# Designing an antibody Fv against a GreA/GreB C-terminal domain protein

The target is a bacterial transcription elongation factor GreA/GreB C-terminal domain-containing protein.

Target sequence: MDFNKLLKQKLIEKREKLIKGLTAAKEARDKAPTAMESHSDTTRSQNERLAVALESELIKLDIIISDFSSSEWKCVELSIGDKALKVCLVPEGFGGEDIGDVKLISSNSPLGSVISGKKKGEEFTFNGQKGKII

Starting Fv, numbered sequentially along each chain: VH: QVQLVESGGGLVKPGGSLRLSCAASGFTFRRNHMTWIRQAPGQGLEWVSYINSNNGKTYYADSVKGRFTISRDNAKNSLFLQMNSLRVEDTAVYYCARVYQRLIFDVWGQGTTVTVSS VL: DIQMTQSPSSLSASVGDRVTITCRASQSISRWLNWYQQKPGKAPKLLIYATLLLQSGVPSRFSGSGSGTDFTLTISSLQPEDFATYYCQQGSQPHVATFGQGTRLEIK

Predicted structure:
Amino acid sequence: MDFNKLLKQKLIEKREKLIKGLTAAKEARDKAPTAMESHSDTTRSQNERLAVALESELIKLDIIISDFSSSEWKCVELSIGDKALKVCLVPEGFGGEDIGDVKLISSNSPLGSVISGKKKGEEFTFNGQKGKII
Amino acid sequence: QVQLVESGGGLVKPGGSLRLSCAASGFTFRRNHMTWIRQAPGQGLEWVSYINSNNGKTYYADSVKGRFTISRDNAKNSLFLQMNSLRVEDTAVYYCARVYQRLIFDVWGQGTTVTVSS
Amino acid sequence: DIQMTQSPSSLSASVGDRVTITCRASQSISRWLNWYQQKPGKAPKLLIYATLLLQSGVPSRFSGSGSGTDFTLTISSLQPEDFATYYCQQGSQPHVATFGQGTRLEIK
Repeated sequence: MDFNKLLKQKLIEKREKLIKGLTAAKEARDKAPTAMESHSDTTRSQNERLAVALESELIKLDIIISDFSSSEWKCVELSIGDKALKVCLVPEGFGGEDIGDVKLISSNSPLGSVISGKKKGEEFTFNGQKGKII
Repeated sequence: QVQLVESGGGLVKPGGSLRLSCAASGFTFRRNHMTWIRQAPGQGLEWVSYINSNNGKTYYADSVKGRFTISRDNAKNSLFLQMNSLRVEDTAVYYCARVYQRLIFDVWGQGTTVTVSS
Repeated sequence: DIQMTQSPSSLSASVGDRVTITCRASQSISRWLNWYQQKPGKAPKLLIYATLLLQSGVPSRFSGSGSGTDFTLTISSLQPEDFATYYCQQGSQPHVATFGQGTRLEIK
């Protein structure tokens, strides 16, 4: 299984969902009445804030996609205790997000540093639990 | 805790040479592209050189091409700039910086001063 | 190479003012525009990357906007520590960076 192909497909799907959401927010903003400034928030203001937030997420995702390379990202399946996890080691600054069922972790994170450089079948210990690269 | 520290600056006559060093700590140096940026007295920022972490390819501004050489030693977490055939217009504070993604310079050193004067 | 032009070259403002600095690229750079702050005698510090994303530790009074060729850095309520020189920088070319000439923000 080439996790890089799967992850790339998941990133593209997330991007498509963000673009649809951004388009919808901009349409809702543009259709909202511009009058009624007696309140701190309006439908127009709420959709503008949503559009800004979605655009920010889209840019962060595009940075991830633009740096995506099979040679840069090491994706593995591992077990810790009785749980199986799919993880990808990513550049500093991107860890802590999930893409589908894949967790993105920094190679400098606690788990990332323990598994970095390990091969399939190798065992490790994390937070007092035994783990293995599957 | 991420830190870059430049050294090796000084006073040198035109035509001379100088080697700058940049010591990195607090991050995985070998995985990061690196760059040099300079600032002449009272002037703005000028990109100087870039080195790719994966393939080691180097790139230079036209103003320094053929005279400066960027290099790195991943075992020592160090970046270097060899400056040859120095000119008065090379007088500047030289910064090393970490390249995050798409030429985002997210960590800078404090700079080291190079003065080229007769 | 892509040229970056900042406007104004300098300005004076008071604490509490809303400040706007603009940056124009000679050709489209999409969203790949970064902003840096530099105080006298100090190294530049990244403020905003990719037009609108705040670097960690940067106060929310800083914001960025724009796309293509025209970009804006805004400080919504100027604080004493914000008096500095501001630079824009394009990251669209694969391995060539270009900085604007800088905008010096002075206390009025």

All structures and binding effects here are computed predictions, not experimental measurements.

## Heavy-chain Q101->G

Would you expect heavy-chain Q101->G to help this Fv engage the target?

Yes, it is predicted to help. The starting design cannot be placed reliably on the target, whereas the variant settles with G101, in CDR-H3, lightly touching the target's helical I63 and D67. Removing the side chain may let the loop approach that helix. This variant becomes the reference, the best design so far, on which further mutations are made.

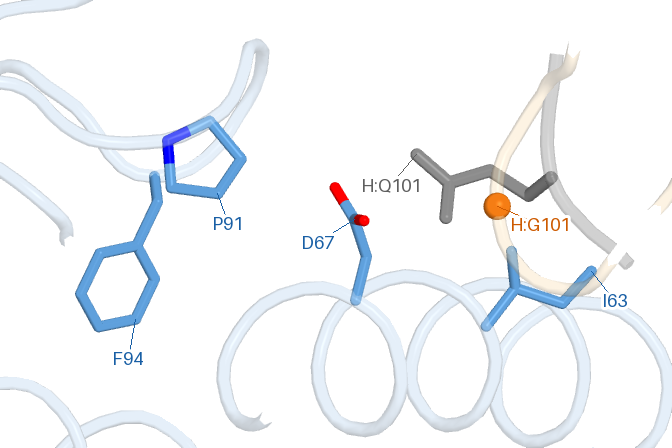
Heavy-chain Q101->G near target I63, D67, P91 and F94, with the old side chain gray, the new one orange and target residues blue. Dashes in these pictures mark polar contacts in a single prediction; the text goes by what most predictions agree on, which may be fewer bonds.

## Light-chain Y49->D

Would swapping the reference for the light-chain Y49->D variant improve our hit?

No, the prediction is a large setback. Framework residue Y49 rests against target I63, and with aspartate the Fv has no dependable placement. A short, charged side chain is probably a poor cover for isoleucine. Y49 stays.

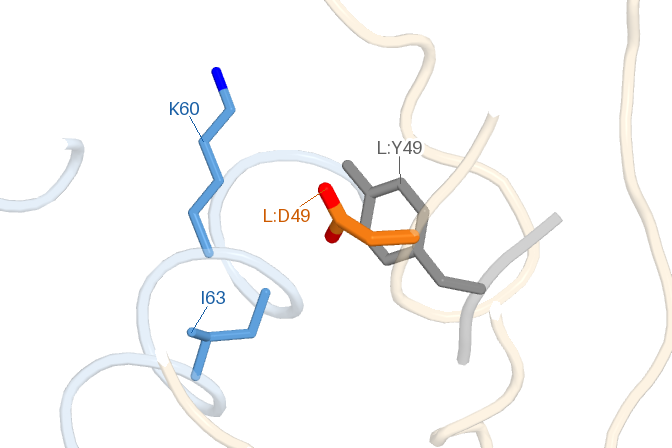
Light-chain Y49->D beside target K60 and I63.

## Light-chain R31->M

True or false: light-chain R31->M weakens predicted binding?

False; modelled binding barely shifts. In CDR-L1, R31 lies against target I59 and forms a salt bridge with D62. Methionine touches both without the charge pairing, suggesting that a long nonpolar side chain serves about as well. The reference keeps R31.

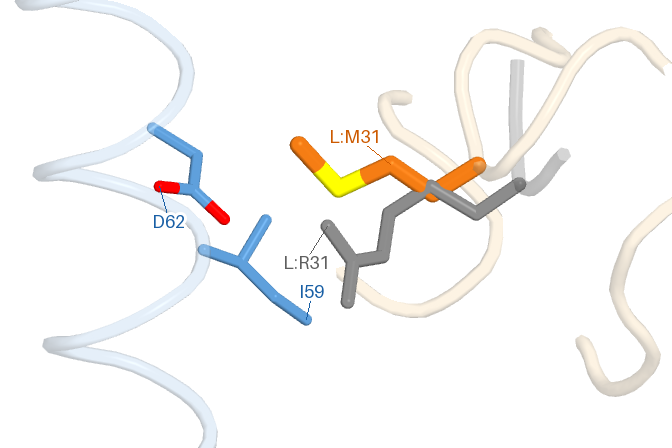
Light-chain R31->M beside target I59 and D62.

## Light-chain W32->Y

Should light-chain W32->Y help the Fv engage the target?

No, it is expected to hinder engagement severely. W32, in CDR-L1, leans on target D62 and I63, while the tyrosine variant finds no convincing pose. Although both are aromatic, tryptophan's broader ring may be needed to cover this part of the helix. W32 stays.

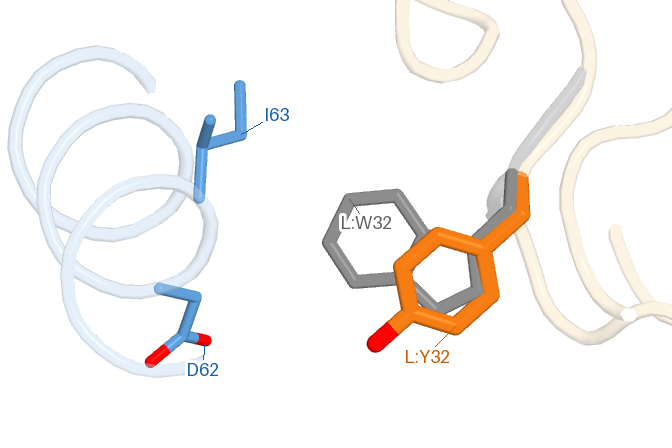
Light-chain W32->Y, overlaid on the earlier design's pose, with target D62 and I63.

## Heavy-chain N55->Q

Would moving to the heavy-chain N55->Q variant improve our hit?

Yes, an improvement is predicted. Neither amide at this CDR-H2 position makes lasting contact with the target, so the effect seems indirect. Elsewhere in the heavy chain, R31 gains a hydrogen bond to target S107, H33 gains one to S70, and I104 settles against I63, while N54 leaves S71. Why these shifts occur is unclear. Q55 joins the reference.

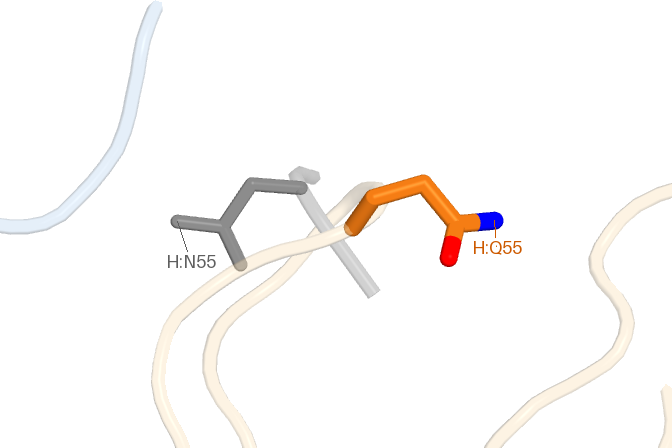
Heavy-chain N55->Q, with no target residue near enough to draw.

## Heavy-chain T28->M

True or false: heavy-chain T28->M makes the Fv a weaker binder?

True, it is predicted to be weaker. T28, in CDR-H1, touches target S107 and hydrogen-bonds to N108. Methionine reaches S107 and S116 but loses that bond, and heavy-chain R31 loses its bond to S107. Threonine's compact shape and hydroxyl may suit this polar patch better, and it is retained.

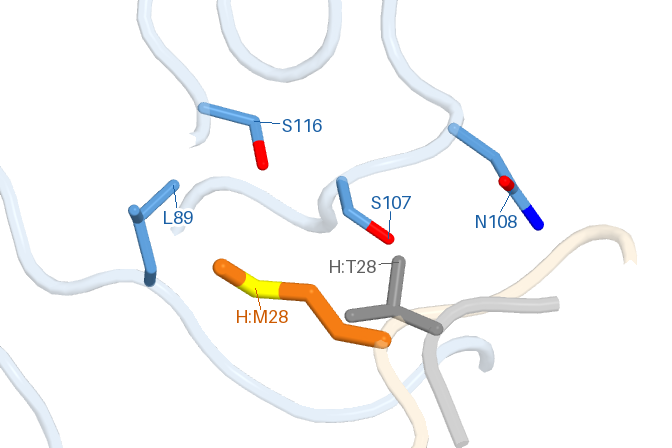
Heavy-chain T28->M among target L89, S107, N108 and S116.

## Heavy-chain Y100->D and I104->V

Would you expect heavy-chain Y100->D with I104->V to help engagement?

No, the pair is predicted to hinder it greatly. In CDR-H3, Y100 spans target I63 and the loop residues G93 and F94, and I104 also meets I63. The variant has no reliable pose. Both mutations shrink the cover over a largely nonpolar surface, and aspartate adds charge, but their effects cannot be separated. Neither is kept.

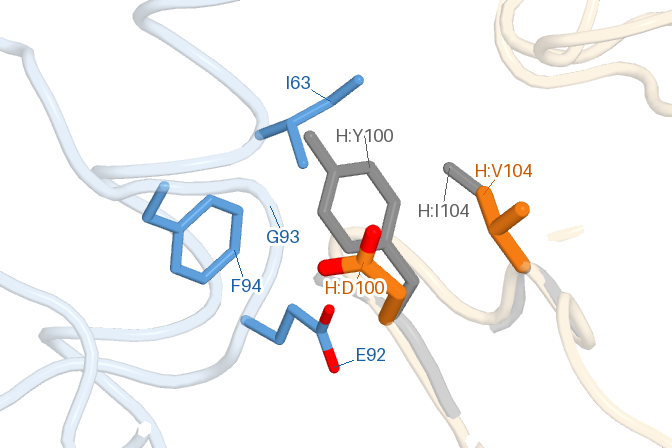
Heavy-chain Y100->D and I104->V, overlaid on the earlier design's pose, with target I63, E92, G93 and F94.

## Heavy-chain R31->Y and Y100->S

Would trading the reference for heavy-chain R31->Y plus Y100->S improve our hit?

No, the modelled setback is large. The mutations replace CDR-H1's R31, which hydrogen-bonds to target S107, and the ring that covers I63, G93 and F94. The Fv no longer docks convincingly. Losing Y100 is a plausible cause shared with the previous trial, though neither trial isolates it. The reference stands.

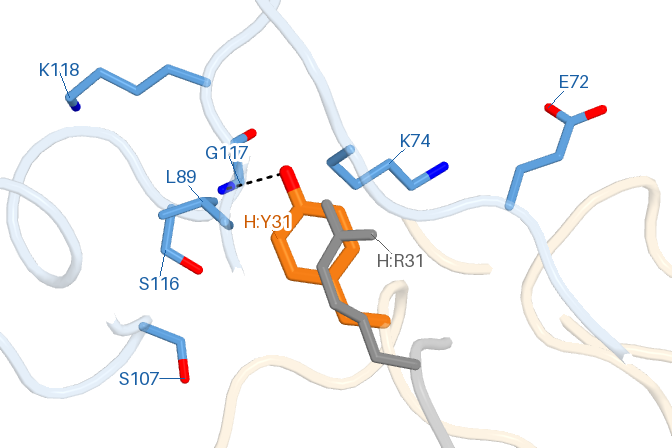
Heavy-chain R31->Y, with nearby target residues including E72, L89, S107 and S116.

## Heavy-chain G26->S

True or false: heavy-chain G26->S weakens predicted binding?

False; the prediction hardly moves. The backbone of G26, in CDR-H1, hydrogen-bonds to target N108, whereas serine has no persistent contact. That bond appears dispensable, but with nothing gained, G26 stays.

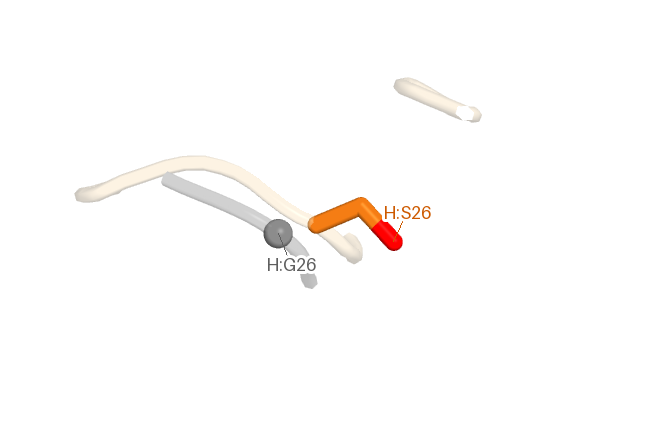
Heavy-chain G26->S, with no target residue within drawing range.

## Heavy-chain T28->N and R102->T

Should heavy-chain T28->N with R102->T help the Fv engage?

No, they are expected to hinder it. Asparagine gives up threonine's contacts with target S107 and N108 and only grazes S116. In CDR-H3, R102 brushes I63 and S66, and its replacement brushes S66 and D67. Heavy-chain R31 also loses its bond to S107, and Y100 slips off G93. Either mutation could be responsible, though the result fits a preference for threonine at 28 over even another polar residue. Both are dropped.

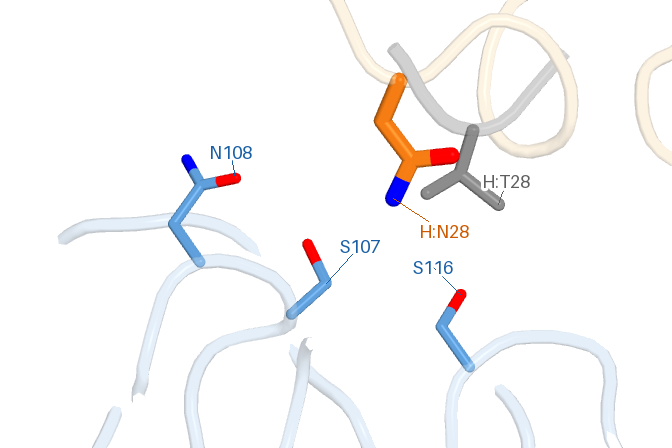
Heavy-chain T28->N near target S107, N108 and S116.

## Heavy-chain R31->M and S53->V

Would adopting heavy-chain R31->M and S53->V improve our hit?

Yes, the prediction improves. Methionine exchanges arginine's hydrogen bond to target S107 for contact with L89 and V90, on a strand, and the adjoining P91. In CDR-H2, valine sits against S71, which serine only skimmed. Heavy-chain T28 now hydrogen-bonds to S107. A flexible nonpolar side chain plausibly suits the hydrophobic strand patch, but neither mutation can be credited alone. Both enter the reference.

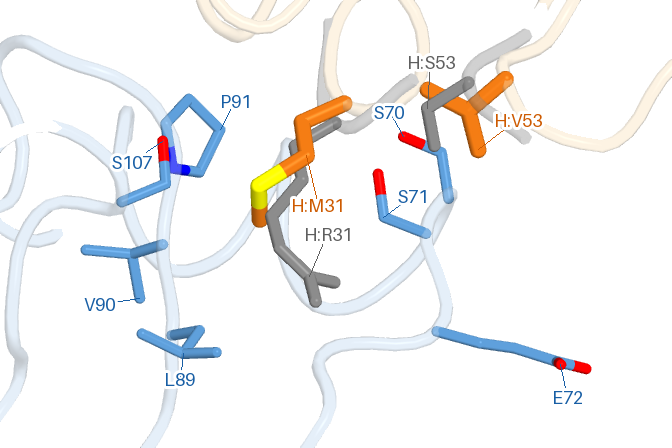
Heavy-chain R31->M and S53->V, with target residues including S71, L89, V90, P91 and S107.

## Heavy-chain G101->S and light-chain L52->K

True or false: heavy-chain G101->S with light-chain L52->K weakens binding in the model?

True, predicted binding is much weaker. G101 lies just within reach of target I63, S66, D67 and F94, while L52, in CDR-L2, rests on E55 and I59. The variant cannot be placed with confidence. Serine may crowd the helix, as glutamine may have done, or lysine may be a poor partner for I59. Neither is carried forward.

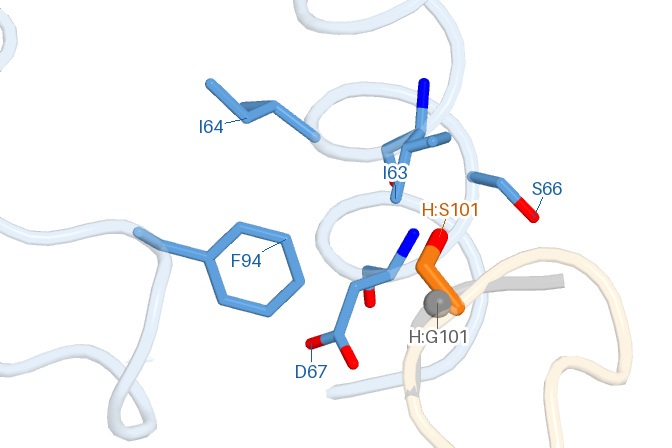
Heavy-chain G101->S, overlaid on the earlier design's pose, with target I63, I64, S66, D67 and F94.

## Heavy-chain V53->T and R102->M

Would you expect heavy-chain V53->T with R102->M to aid engagement?

No, they are predicted to hinder it. Threonine keeps valine's contact with target S71. Where R102 only grazed S66, methionine presses against I63 and S66 and makes a backbone hydrogen bond to S66. Heavy-chain H33 gains contact with S71 and light-chain W32 with I59, but heavy-chain Y100 leaves G93 and light-chain L52 leaves I59. Those losses may outweigh the gains, although the contacts give no clear explanation. The reference is unchanged.

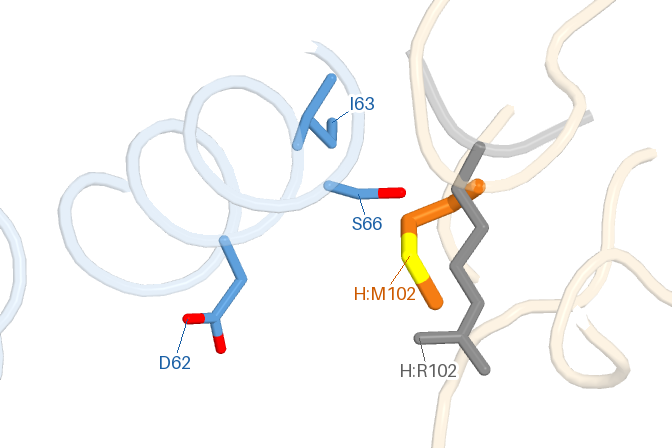
Heavy-chain R102->M beside target D62, I63 and S66.

## Heavy-chain H33->V

Would switching to the heavy-chain H33->V variant improve our hit?

No, a major setback is predicted. H33, in CDR-H1, nestles against target S70 and hydrogen-bonds to both S70 and S71. Valine holds no contact, and heavy-chain N52 loses its bond to the S70 backbone, although R102 moves against S66. These serines at the helix end seem to need a polar partner. H33 stays.

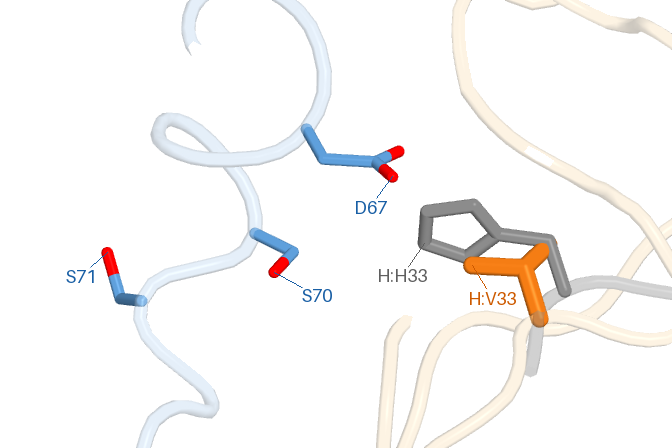
Heavy-chain H33->V near target D67, S70 and S71.

## Heavy-chain R30->L

True or false: heavy-chain R30->L makes the Fv a weaker binder?

True, modelled binding weakens. R30, in CDR-H1, hydrogen-bonds to target S116, while leucine makes no stable contact. Heavy-chain Y100 also loses its bond to the G93 backbone. Arginine's reach and polar tip probably matter here, and it is kept.

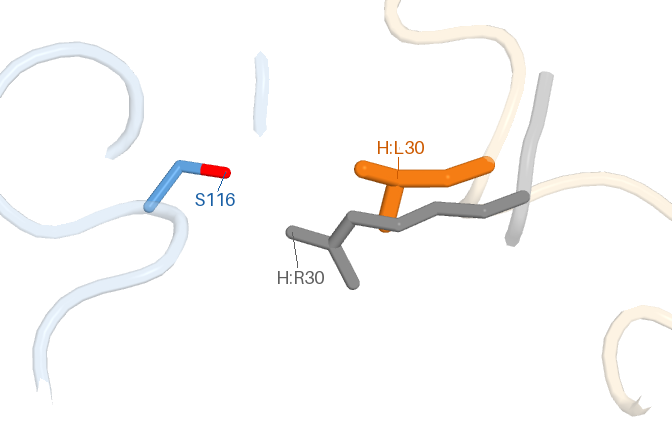
Heavy-chain R30->L near target S116.

## What does this target want from a binder?

The best design carries heavy-chain R31->M, S53->V, N55->Q and Q101->G. It is predicted to bind far better than the start, with moderate confidence in its interface.

Final sequence: VH: QVQLVESGGGLVKPGGSLRLSCAASGFTFRMNHMTWIRQAPGQGLEWVSYINVNQGKTYYADSVKGRFTISRDNAKNSLFLQMNSLRVEDTAVYYCARVYGRLIFDVWGQGTTVTVSS VL: DIQMTQSPSSLSASVGDRVTITCRASQSISRWLNWYQQKPGKAPKLLIYATLLLQSGVPSRFSGSGSGTDFTLTISSLQPEDFATYYCQQGSQPHVATFGQGTRLEIK

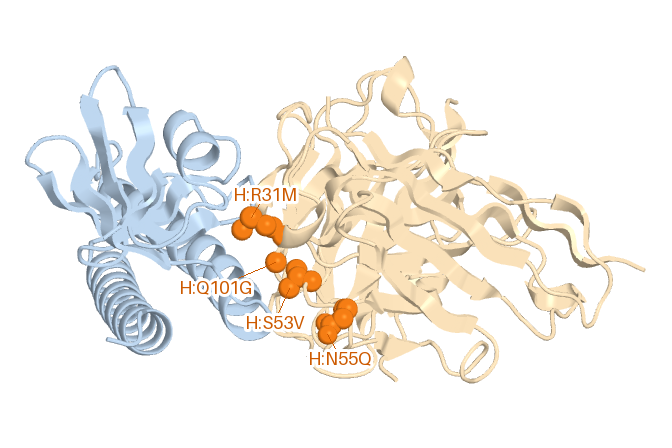
The whole final complex, with the target pale blue, the Fv pale orange and side chains that differ from the start as orange spheres.

The predictions favor broad aromatic and nonpolar cover on the target's helix. Light-chain W32 and Y49 and heavy-chain Y100 and I104 surround I63, while light-chain L52 and L53 meet I59. Glycine is favored at heavy-chain 101, close to this helix. Beside it, heavy-chain Y100 also covers G93 and F94, and M31 lies on L89, V90 and P91.

Around these patches, the predictions favor polar partners from the heavy chain: H33 for target S70 and S71, N52 for the S70 backbone, T28 for S107 and R30 for S116. Heavy-chain R98 forms a salt bridge with E92, though it is never varied. Heavy-chain V53 rests on S71, and Q55 appears to help indirectly.

The predictions disfavor smaller or charged replacements for the aromatics around I63, and nonpolar replacements at heavy-chain 28, 30 and 33. By contrast, heavy-chain 26 tolerates serine and light-chain 31 tolerates methionine, so not every hydrogen bond or salt bridge appears essential.